The target is the symmetrical bis(5'-nucleosyl)-tetraphosphatase of Coprococcus, and the binder is a 125-residue nanobody (VHH).

Target sequence: MMEIQEIEEMLQQKQNPHRYRHTIGVRYTSICLAMRYGEDLTKSSYAGLLHDCAKHMSGEKLLEKCRSHHLPVSDVEAKNPFLLHGRVGAWLARHRYGVEDPEILSAIEWHTTGKPDMTLLEKIVFTADYIEPGRDQAPNLAWLRQLAFTDIDQAVCEILKQTLDYLRDQGGEIDPATEVTYSYYLQKCAEDAES

Starting nanobody: QVQLQESGGGLVQAGGSLRLSCAASGRTFSDYDMGWYRQAPGKEREFVATITRGGSASYADSVKGRFTISRDNAKNTVYLQMNSLKPEDTAVYYCAADRGPRYGFYSPGFGGIYWGQGTQVTVSS

The predicted pose of the binder on its target:
């Protein structure tokens, strides 16, 4: 597994400064959430650092990678190939950066839409991507940042709600995986409130 | 959606200059951070320069002091002035339009980048 410093140097060459700052923000926000919730700090550091490692790739290259390596591509993803950066990012993390831990790879793969019943690491990276200190456009961000460090499942649910509200206002296609994830966490949070 | 078209590439001797242009069409150009990336044969695409929608420019260390990025929102065009060119600058240069990591997906936090077709720059020694 490649050392963190070498990965940082490689990403800084590929990403513009705003994207790289976001990448570093997600890394350290993931570590802080890991401290709060008892997740492995090294896993959180790698998953956060590598979550956008395929972001520099064109849509054509993302599709080509998926085809040549037999990675699945949905109809929505074929029309919006930038949605594939998580899946291709997990492939790069394994084959370029030497990450073998399937939990780290899954957190990278699913960081955009989430999935039902995410691991703690998956929830951490998903949440960190939305709340890291460089973000300033999400509604009620100060409250959401506090919520993320209080109850990560409620934070995941709120992030999915805000994401779906934004996507519906924009009128574009929505990846069904986002809606499935939201339905799961909406129900989970309702059930947790009853206990 | 944004469509991008680069022009101005070519063959130049080391120490020479080129000016690349990228014309944007589609949605509001002024909502995007614009950038230039490059890809040498057998290598991955790497960052060269960006200019925010507010006009603030940033550069890769390898091109600082030699390259200048600028934008003209009235013409929906971004430029890259490349001076003191070196053989190491040989690559296909791509224009990019990016709403930034604060937006994405269409969704908050995801961030799509729109890419041009690329223009070849070859610097002979």
């Amino acid at each position: 597994m490649m050392e963190i410093q070498e990965i940082e140097e490689m990403l800084q060459q590929k990403q513009n400064p705003h994207r790289y700052r976001h990448t570093i923000g997600v890394r350290y926000t993931s570590i802080c959430l890991a401290m709060r919730y008892g997740e492995d700090l090294t896993k959180s550091s790698y998953a956060g650092l590598l979550h956008d490692c395929a972001k520099h790739m064109s849509g054509e290259k993302l599709l080509e990678k998926c085809r040549s390596h037999h990675l699945p591509v949905s109809d929505v993803e074929a029309k919006n190939p930038f949605l594939l950066h998580g899946r291709v990012g997990a492939w790069l993390a394994r084959h370029r950066y030497g990450v073998e831990d399937p939990e780290i790879l899954s957190a990278i793969e699913w960081h955009t839409t989430g999935k039902p019943d995410m691991t703690l690491l998956e929830k951490i990276v998903f949440t960190a991507d939305y709340i890291e200190p460089g973000r300033d456009q999400a509604p009620n961000l100060a409250w959401l940042r506090q919520l993320a460090f209080t109850d990560i499942d409620q934070a995941v649910c709120e992030i999915l709600k805000q994401t779906l509200d934004y996507l519906r206002d924009q009128g574009g296609e929505i990846d069904p995986a986002t809606e499935v994830t939201y339905s799961y966490y909406l129900q989970k949070c309702a059930e947790d409130a009853e206990s | 959606q944004v469509q991008l078209q680069e022009s101005g590439g070519g063959l130049v001797q080391a120490g020479g200059s080129l000016r690349l242009s990228c014309a944007a069409s589609g949605r509001t150009f002024s909502d995007y951070d614009m950038g230039w990336y490059r890809q040498a044969p057998g290598k991955e695409r790497e960052f060269v320069a960006t200019i925010t929608r507010g006009g603030s420019a940033s550069y890769a260390d390898s091109v600082k002091g030699r390259f200048t990025i600028s934008r003209d929102n009235a013409k929906n065009t971004v430029y890259l002035q490349m001076n003191s060119l070196k053989p190491e600058d040989t690559a296909v240069y791509y224009c990019a339009a990016d709403r930034g990591p604060r937006y994405g997906f269409y969704s908050p936090g995801f961030g799509g980048i729109y890419w041009g077709q690329g223009t070849q720059v070859t610097v002979s020694s």

Numbering is sequential along each chain, with no antibody scheme. The site includes the target's helix and loop residues from Q13 to H22, a loop at K55 to S58, helical F82 and L83, the stretch from D129 to Q137, and a helix face bearing T163, Y166 and L167. The nanobody meets it mainly through CDR3, CDR2 and framework residues.

Nothing here is measured: the structures are predicted, and the effect of each change is inferred from the computed interface. Each step is compared with the reference, the best design up to that point.

## Step 1: F110→M

The first change puts methionine in place of CDR3 residue F110, which has no consistent target contact in the starting design. It is predicted to be harmless, with no gain, so F110 stays. M110 reaches target L167, while binder R102 and Y103 lose touch with target Q137, and these shifts may offset each other.

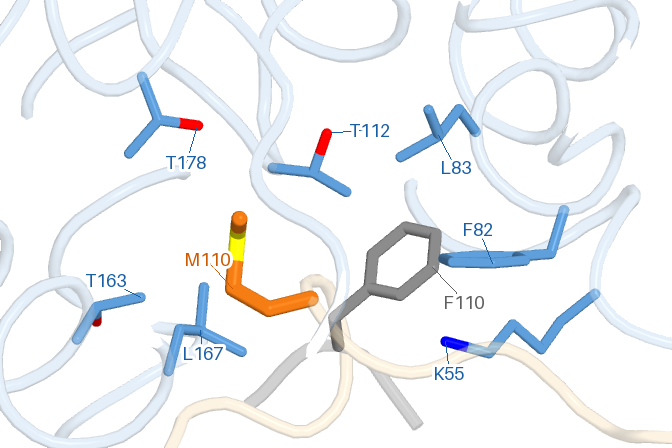
F110→M near target F82, L83 and L167, with the old side chain gray, the new one orange and target residues blue. Here and below, any dashes link polar atoms that lie close in one sampled model; some don't hold up in repeat predictions, and the text doesn't count them.

## Step 2: D98→R

D98 in CDR3 forms a hydrogen bond to target N16 and a salt bridge with target R19. With arginine here, the design comes out far behind in the prediction and is dropped. The variant cannot be placed reliably on the target. A likely cause is that a long, positive side chain now faces the equally positive R19.

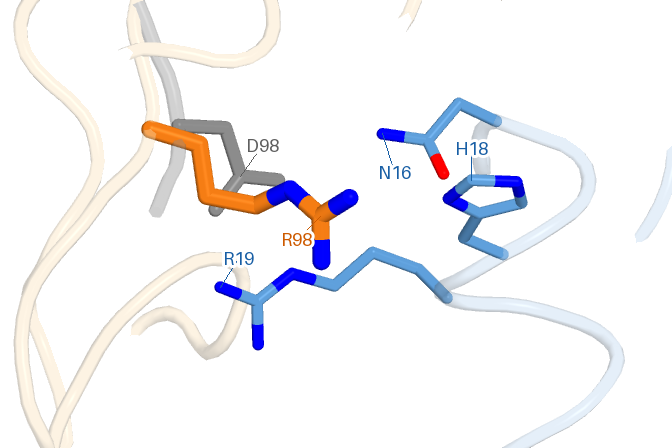
D98→R laid onto the earlier design's pose, with target N16, H18 and R19.

## Step 3: D98→Y

The same aspartate, partner to target N16 and R19, becomes tyrosine. This is computed to be strongly unfavorable, and D98 is retained. Again no dependable binding geometry emerges. Since tyrosine is neutral, repulsion alone cannot explain both results; the position probably needs the negative charge, the small size, or both.

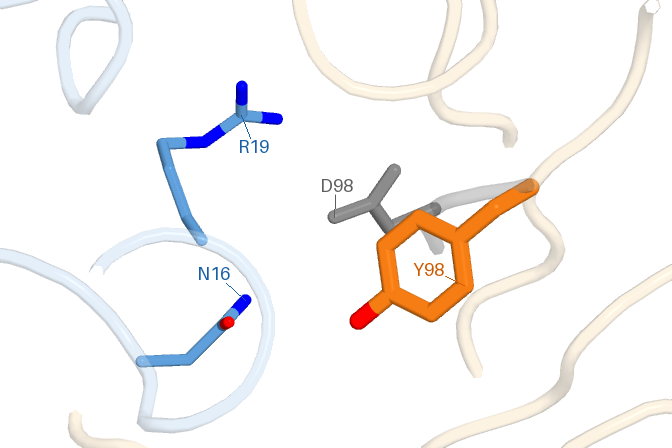
D98→Y with target N16 and R19.

## Step 4: F105→P

Proline replaces F105, a CDR3 residue lying against target T163 and L167. The variant comes out ahead in the prediction and becomes the reference. P105 rests on target Y130, and the backbone of binder G104 gains a hydrogen bond to target R135. Binder R102 and Y103 give up their packing against target Q137 and Y166, respectively. Proline restricts the backbone, so it may favor a loop shape that suits this surface.

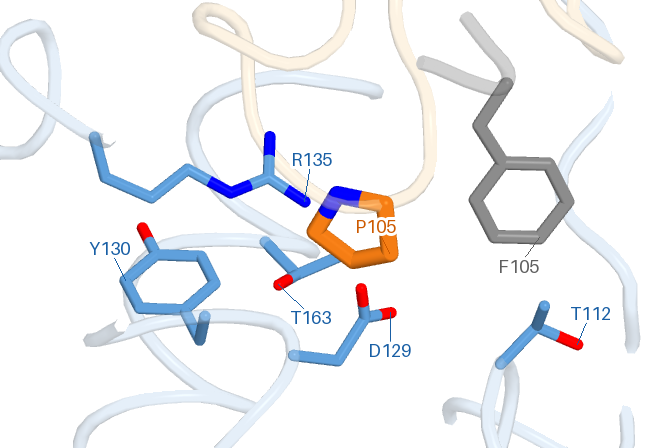
F105→P with target Y130, R135 and T163, the old binder laid onto the new pose.

## Step 5: F110→L

In the new reference, binder F110 sits against target F82 and L83. Changing it to leucine makes no real difference to the prediction, and F110 remains. L110 only grazes those residues and target L167, which suggests that close aromatic packing here adds little.

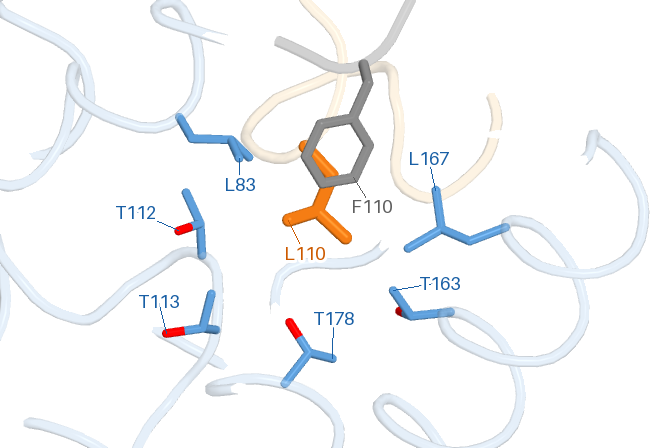
F110→L with target L83, T112 and L167, the old binder laid onto the new pose.

## Step 6: P101→L

P101 in CDR3, nestled against target H18, R19 and H22, becomes leucine. The change is computed to be neutral and is not kept. Of those contacts, L101 retains H22, and its backbone bonds to target R135 as binder G104 stops doing so. Binder Y103 regains target Y166, while binder D33 loses a hydrogen bond to target H18. Gains and losses appear to balance.

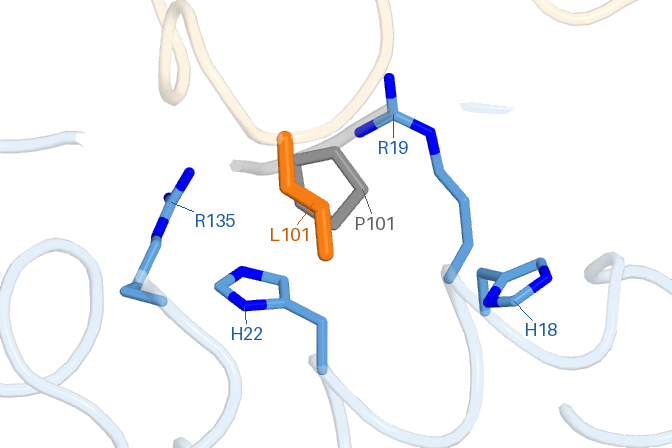
P101→L among target H18, R19, H22 and R135.

## Step 7: P108→V

Valine takes the place of P108, a CDR3 residue without a stable partner on the target. The two designs come out level in the prediction, leaving the reference as it is. V108 brushes target Y166, L167 and Q170, probably too lightly to bury much hydrophobic surface.

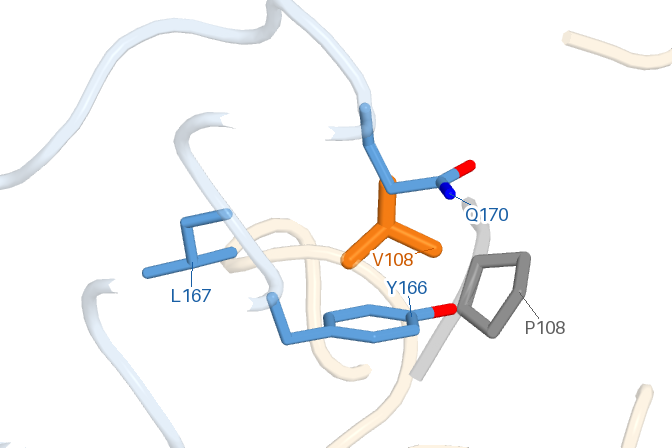
P108→V near target Y166, L167 and Q170.

## Step 8: F110→V

Binder F110, still against target F82 and L83, is shortened to valine. The change is predicted to be harmless but brings no benefit, and is set aside. V110 makes only glancing contact with target F82, Y166 and L167. Hydrogen bonds lapse elsewhere, including that from binder D98 to target N16, at no evident cost. Position 110 seems tolerant of hydrophobic side chains of different sizes.

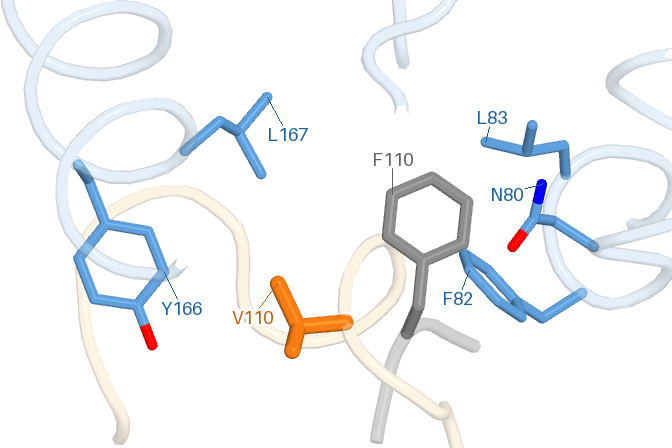
F110→V near target F82, L83, Y166 and L167.

## Step 9: Y103→P

Y103 in CDR3 leans on target Q137 and is changed to proline. The prediction puts this variant behind, so tyrosine stays. P103 touches target Q137 and A138, and the nanobody shifts on the target. A backbone constraint at this point may bend the loop unfavorably, and losing the aromatic ring may also matter.

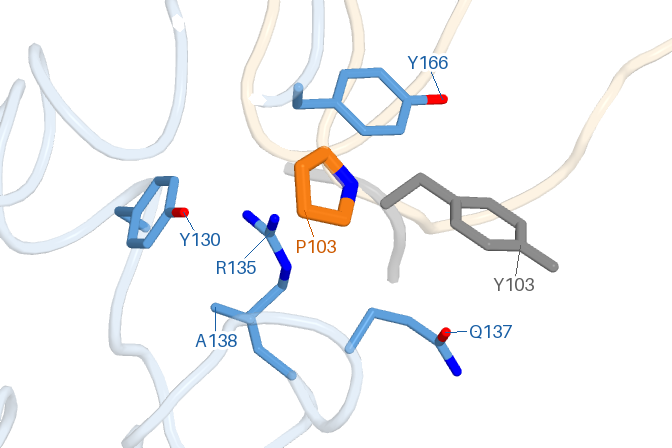
Y103→P with target R135, Q137, A138 and Y166.

## Step 10: S58→I

Isoleucine replaces S58, a small polar CDR2 residue in contact with target P17. This is computed to be unfavorable and is discarded. I58 touches both P17 and H18 of the target, while the hydrogen bonds from binder D33 to target H18 and binder G104 to target R135 disappear. Hydrophobic bulk seems a poor match for this spot despite the added contact.

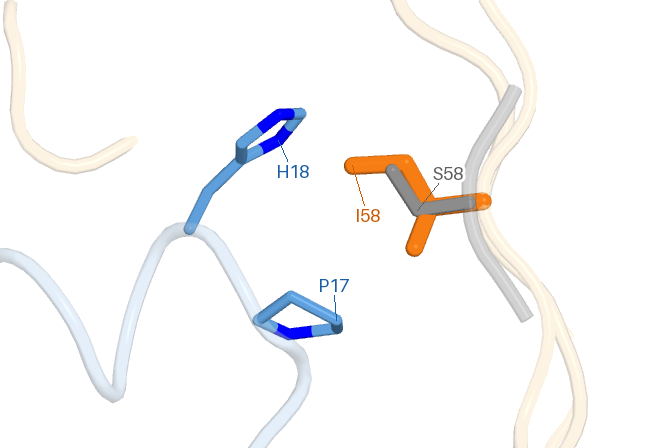
S58→I beside target P17 and H18.

## Step 11: D33→H

D33 in CDR1, hydrogen-bonded to target H18, becomes histidine. The change is predicted to be harmful, and D33 is kept. H33 lies against H18 without the bond, and binder G104 loses its bond to target R135. Both bonds also vanish in harmless steps, so the cost more plausibly comes from the bulkier ring or the missing negative charge.

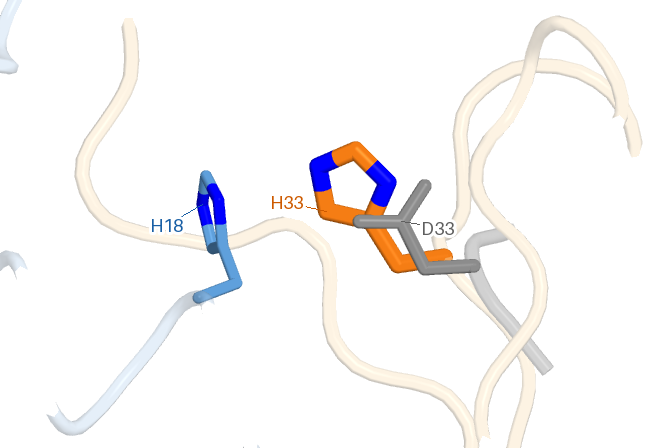
D33→H beside target H18.

## Step 12: Y103→I

Binder Y103, resting on target Q137, is now changed to isoleucine. The design comes out behind in the prediction and is not carried forward. I103 keeps Q137 and adds target A138 and Y166, so lost contacts do not explain the result. Taken with the proline variant, it suggests that tyrosine supports the loop in a way these smaller aliphatic residues do not.

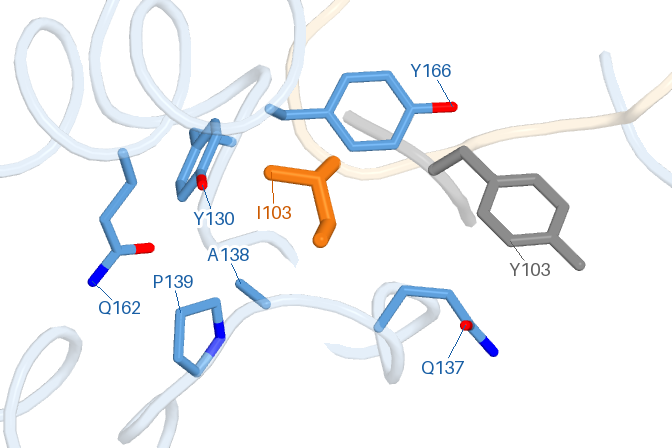
Y103→I with target Q137, A138 and Y166.

## Step 13: T50→D

Aspartate replaces T50, a CDR2 residue touching target N16. The computed outcome is essentially unchanged, and T50 stays. D50 meets N16 too but forms no salt bridge, which may be why the charge adds nothing. New contacts from binder Y114 to target F82 and from binder W115 to the backbone of target H56 bring no net advantage.

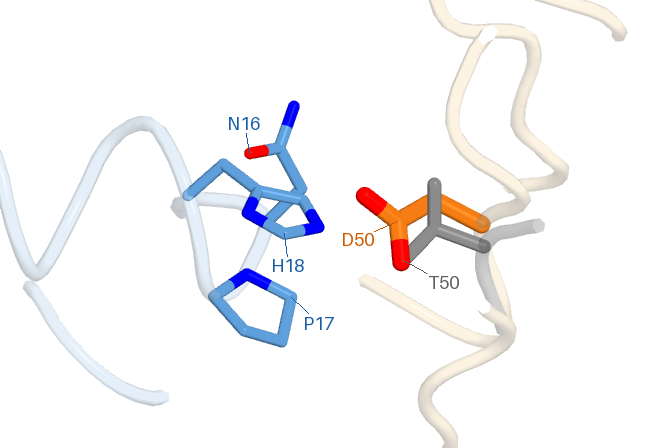
T50→D with target N16, P17 and H18.

## Step 14: S58→E

Binder S58, next to target P17, is changed to glutamate. This is computed to be strongly favorable, and the variant becomes the reference. E58 keeps the P17 contact and forms a salt bridge with target R21. Binder Y114 and W115 gain the same contacts as in step 13, where the outcome was neutral, so the salt bridge is the likelier cause. Glutamate appears long enough to lie along P17 and still bring its charge to the arginine.

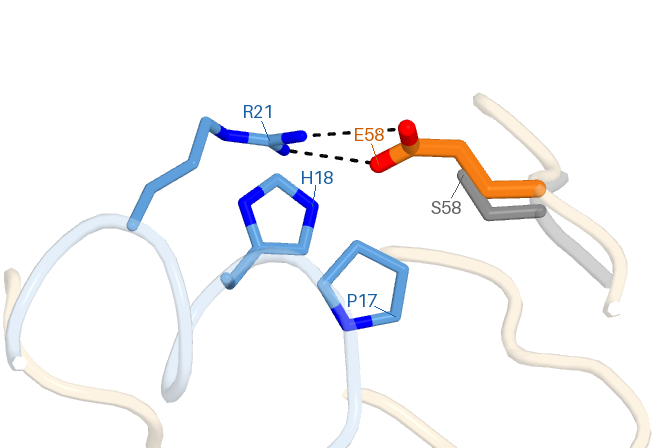
S58→E with target P17, H18 and R21.

## Step 15: E58→L

Leucine replaces binder E58, which contacts target P17 and pairs with target R21. The variant falls far behind in the prediction, so glutamate is retained. L58 touches target P17 and H18, as isoleucine did, but cannot form the salt bridge. Because leucine is of similar size, the result points to charge as the source of glutamate's advantage.

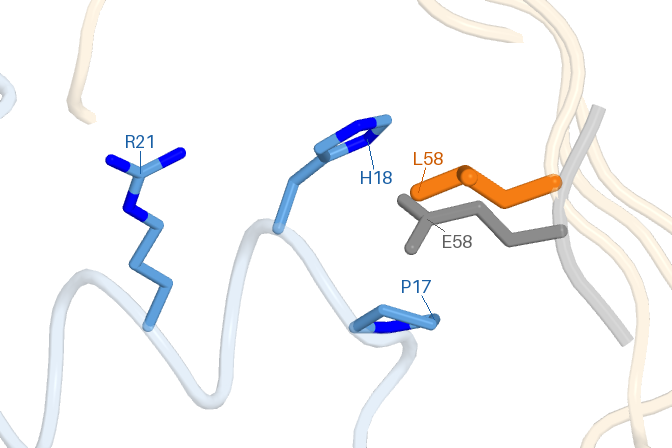
E58→L with target P17, H18 and R21.

## Step 16: R102→Y

R102 in CDR3, which in the reference only skims target G134, D136 and Q137, becomes tyrosine. The change is predicted to be helpful and joins the reference. Y102 settles among target H18, H22, E132, G134 and R135 and forms a hydrogen bond to E132. Binder E44 also gains packing against target K14. A rigid ring with a polar tip probably fills this space better than a flexible arginine, and it removes a positive charge near target R135.

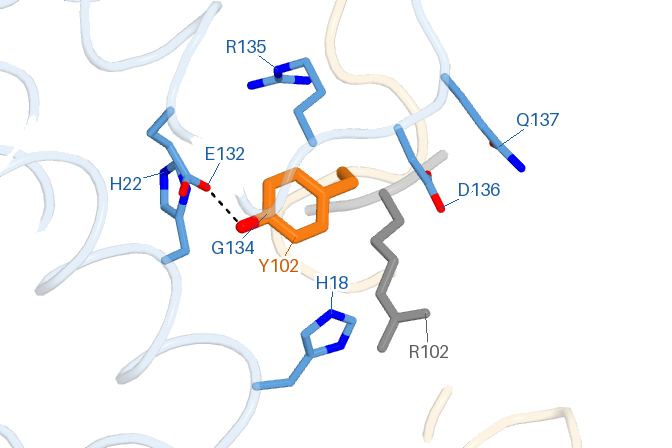
R102→Y among target H18, H22, E132, G134 and R135.

## Step 17: P101→L

Binder P101, against target H18, R19 and H22, is again changed to leucine, now with E58 and Y102 present. This time the change is predicted to be very harmful, and proline stays. L101 holds only R19. Binder Y102 loses its hydrogen bond to target E132, and binder D98 and E44 lose packing against target R19 and K14, respectively. The same change was neutral in step 6, so proline may matter more once it has a neighboring tyrosine to position.

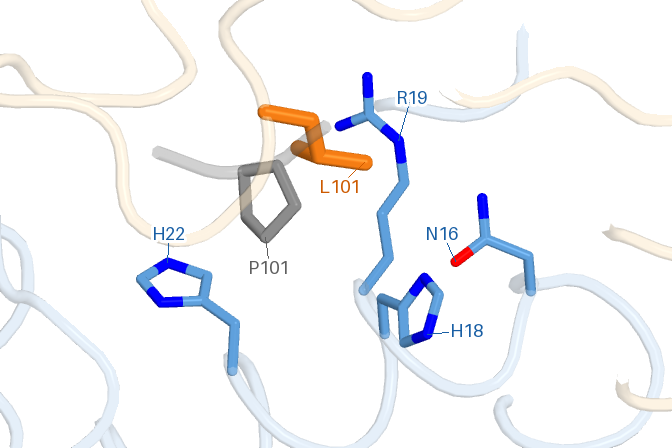
P101→L with target N16, H18, R19 and H22.

## Step 18: S107→F

S107 in CDR3, which touches target L167, becomes phenylalanine. The variant comes out even with the reference in the prediction and is not adopted. F107 finds no lasting contact with the target, so the ring presumably points away from the interface.

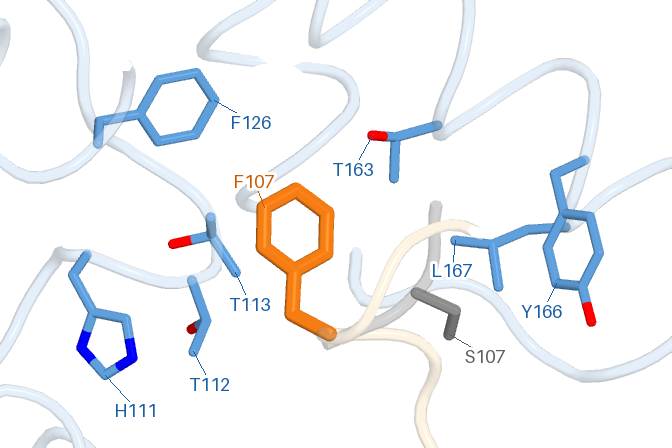
S107→F near target T163, Y166 and L167.

## The resulting design

The best design in the series carries S58→E, R102→Y and F105→P. It comes out far ahead of the start in the prediction, and its interface is modelled with confidence.

Final nanobody: QVQLQESGGGLVQAGGSLRLSCAASGRTFSDYDMGWYRQAPGKEREFVATITRGGSAEYADSVKGRFTISRDNAKNTVYLQMNSLKPEDTAVYYCAADRGPYYGPYSPGFGGIYWGQGTQVTVSS

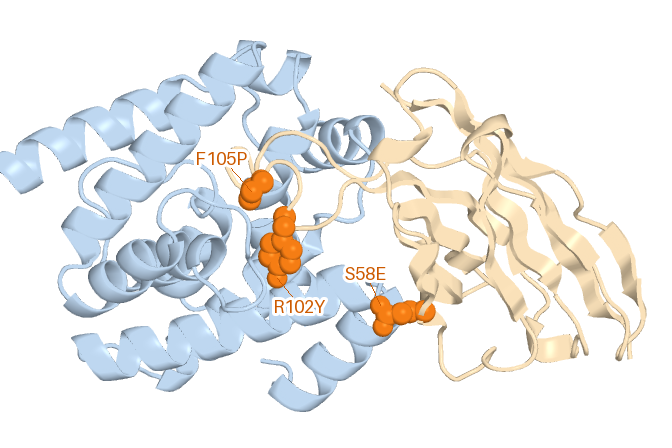
The whole final complex, with the target pale blue, the binder pale orange and side chains that differ from the start as orange spheres.

## What the target asks of a binder

The predictions most clearly favor acidic side chains facing the target's arginines: aspartate at binder position 98 for R19, and glutamate at 58 for R21. Framework residues, none of them varied, surround these pairs in the model. Binder E44 forms salt bridges with target K14 and R96, Y37 bonds to target N16, F47 covers target Q15 to P17, and W115 meets target H56 and S58.

In CDR3, the predictions favor tyrosine at 102, reaching target H18, H22 and E132, together with proline at 101. They also prefer tyrosine at 103 and proline at 105, the latter probably for loop shape, since it is not among the final design's direct contacts. Positions 107, 108 and 110, like 50 in CDR2, tolerate the changes tried without gaining from them.

The changes to avoid, on these predictions, are arginine or tyrosine at 98, aliphatic residues at 58, histidine for D33, proline or isoleucine at 103, and leucine at 101 once E58 and Y102 are in place. Extra hydrophobic contact alone does little here: the favored binder matches the target's charges and hydrogen-bonding groups and has a CDR3 shaped to reach them.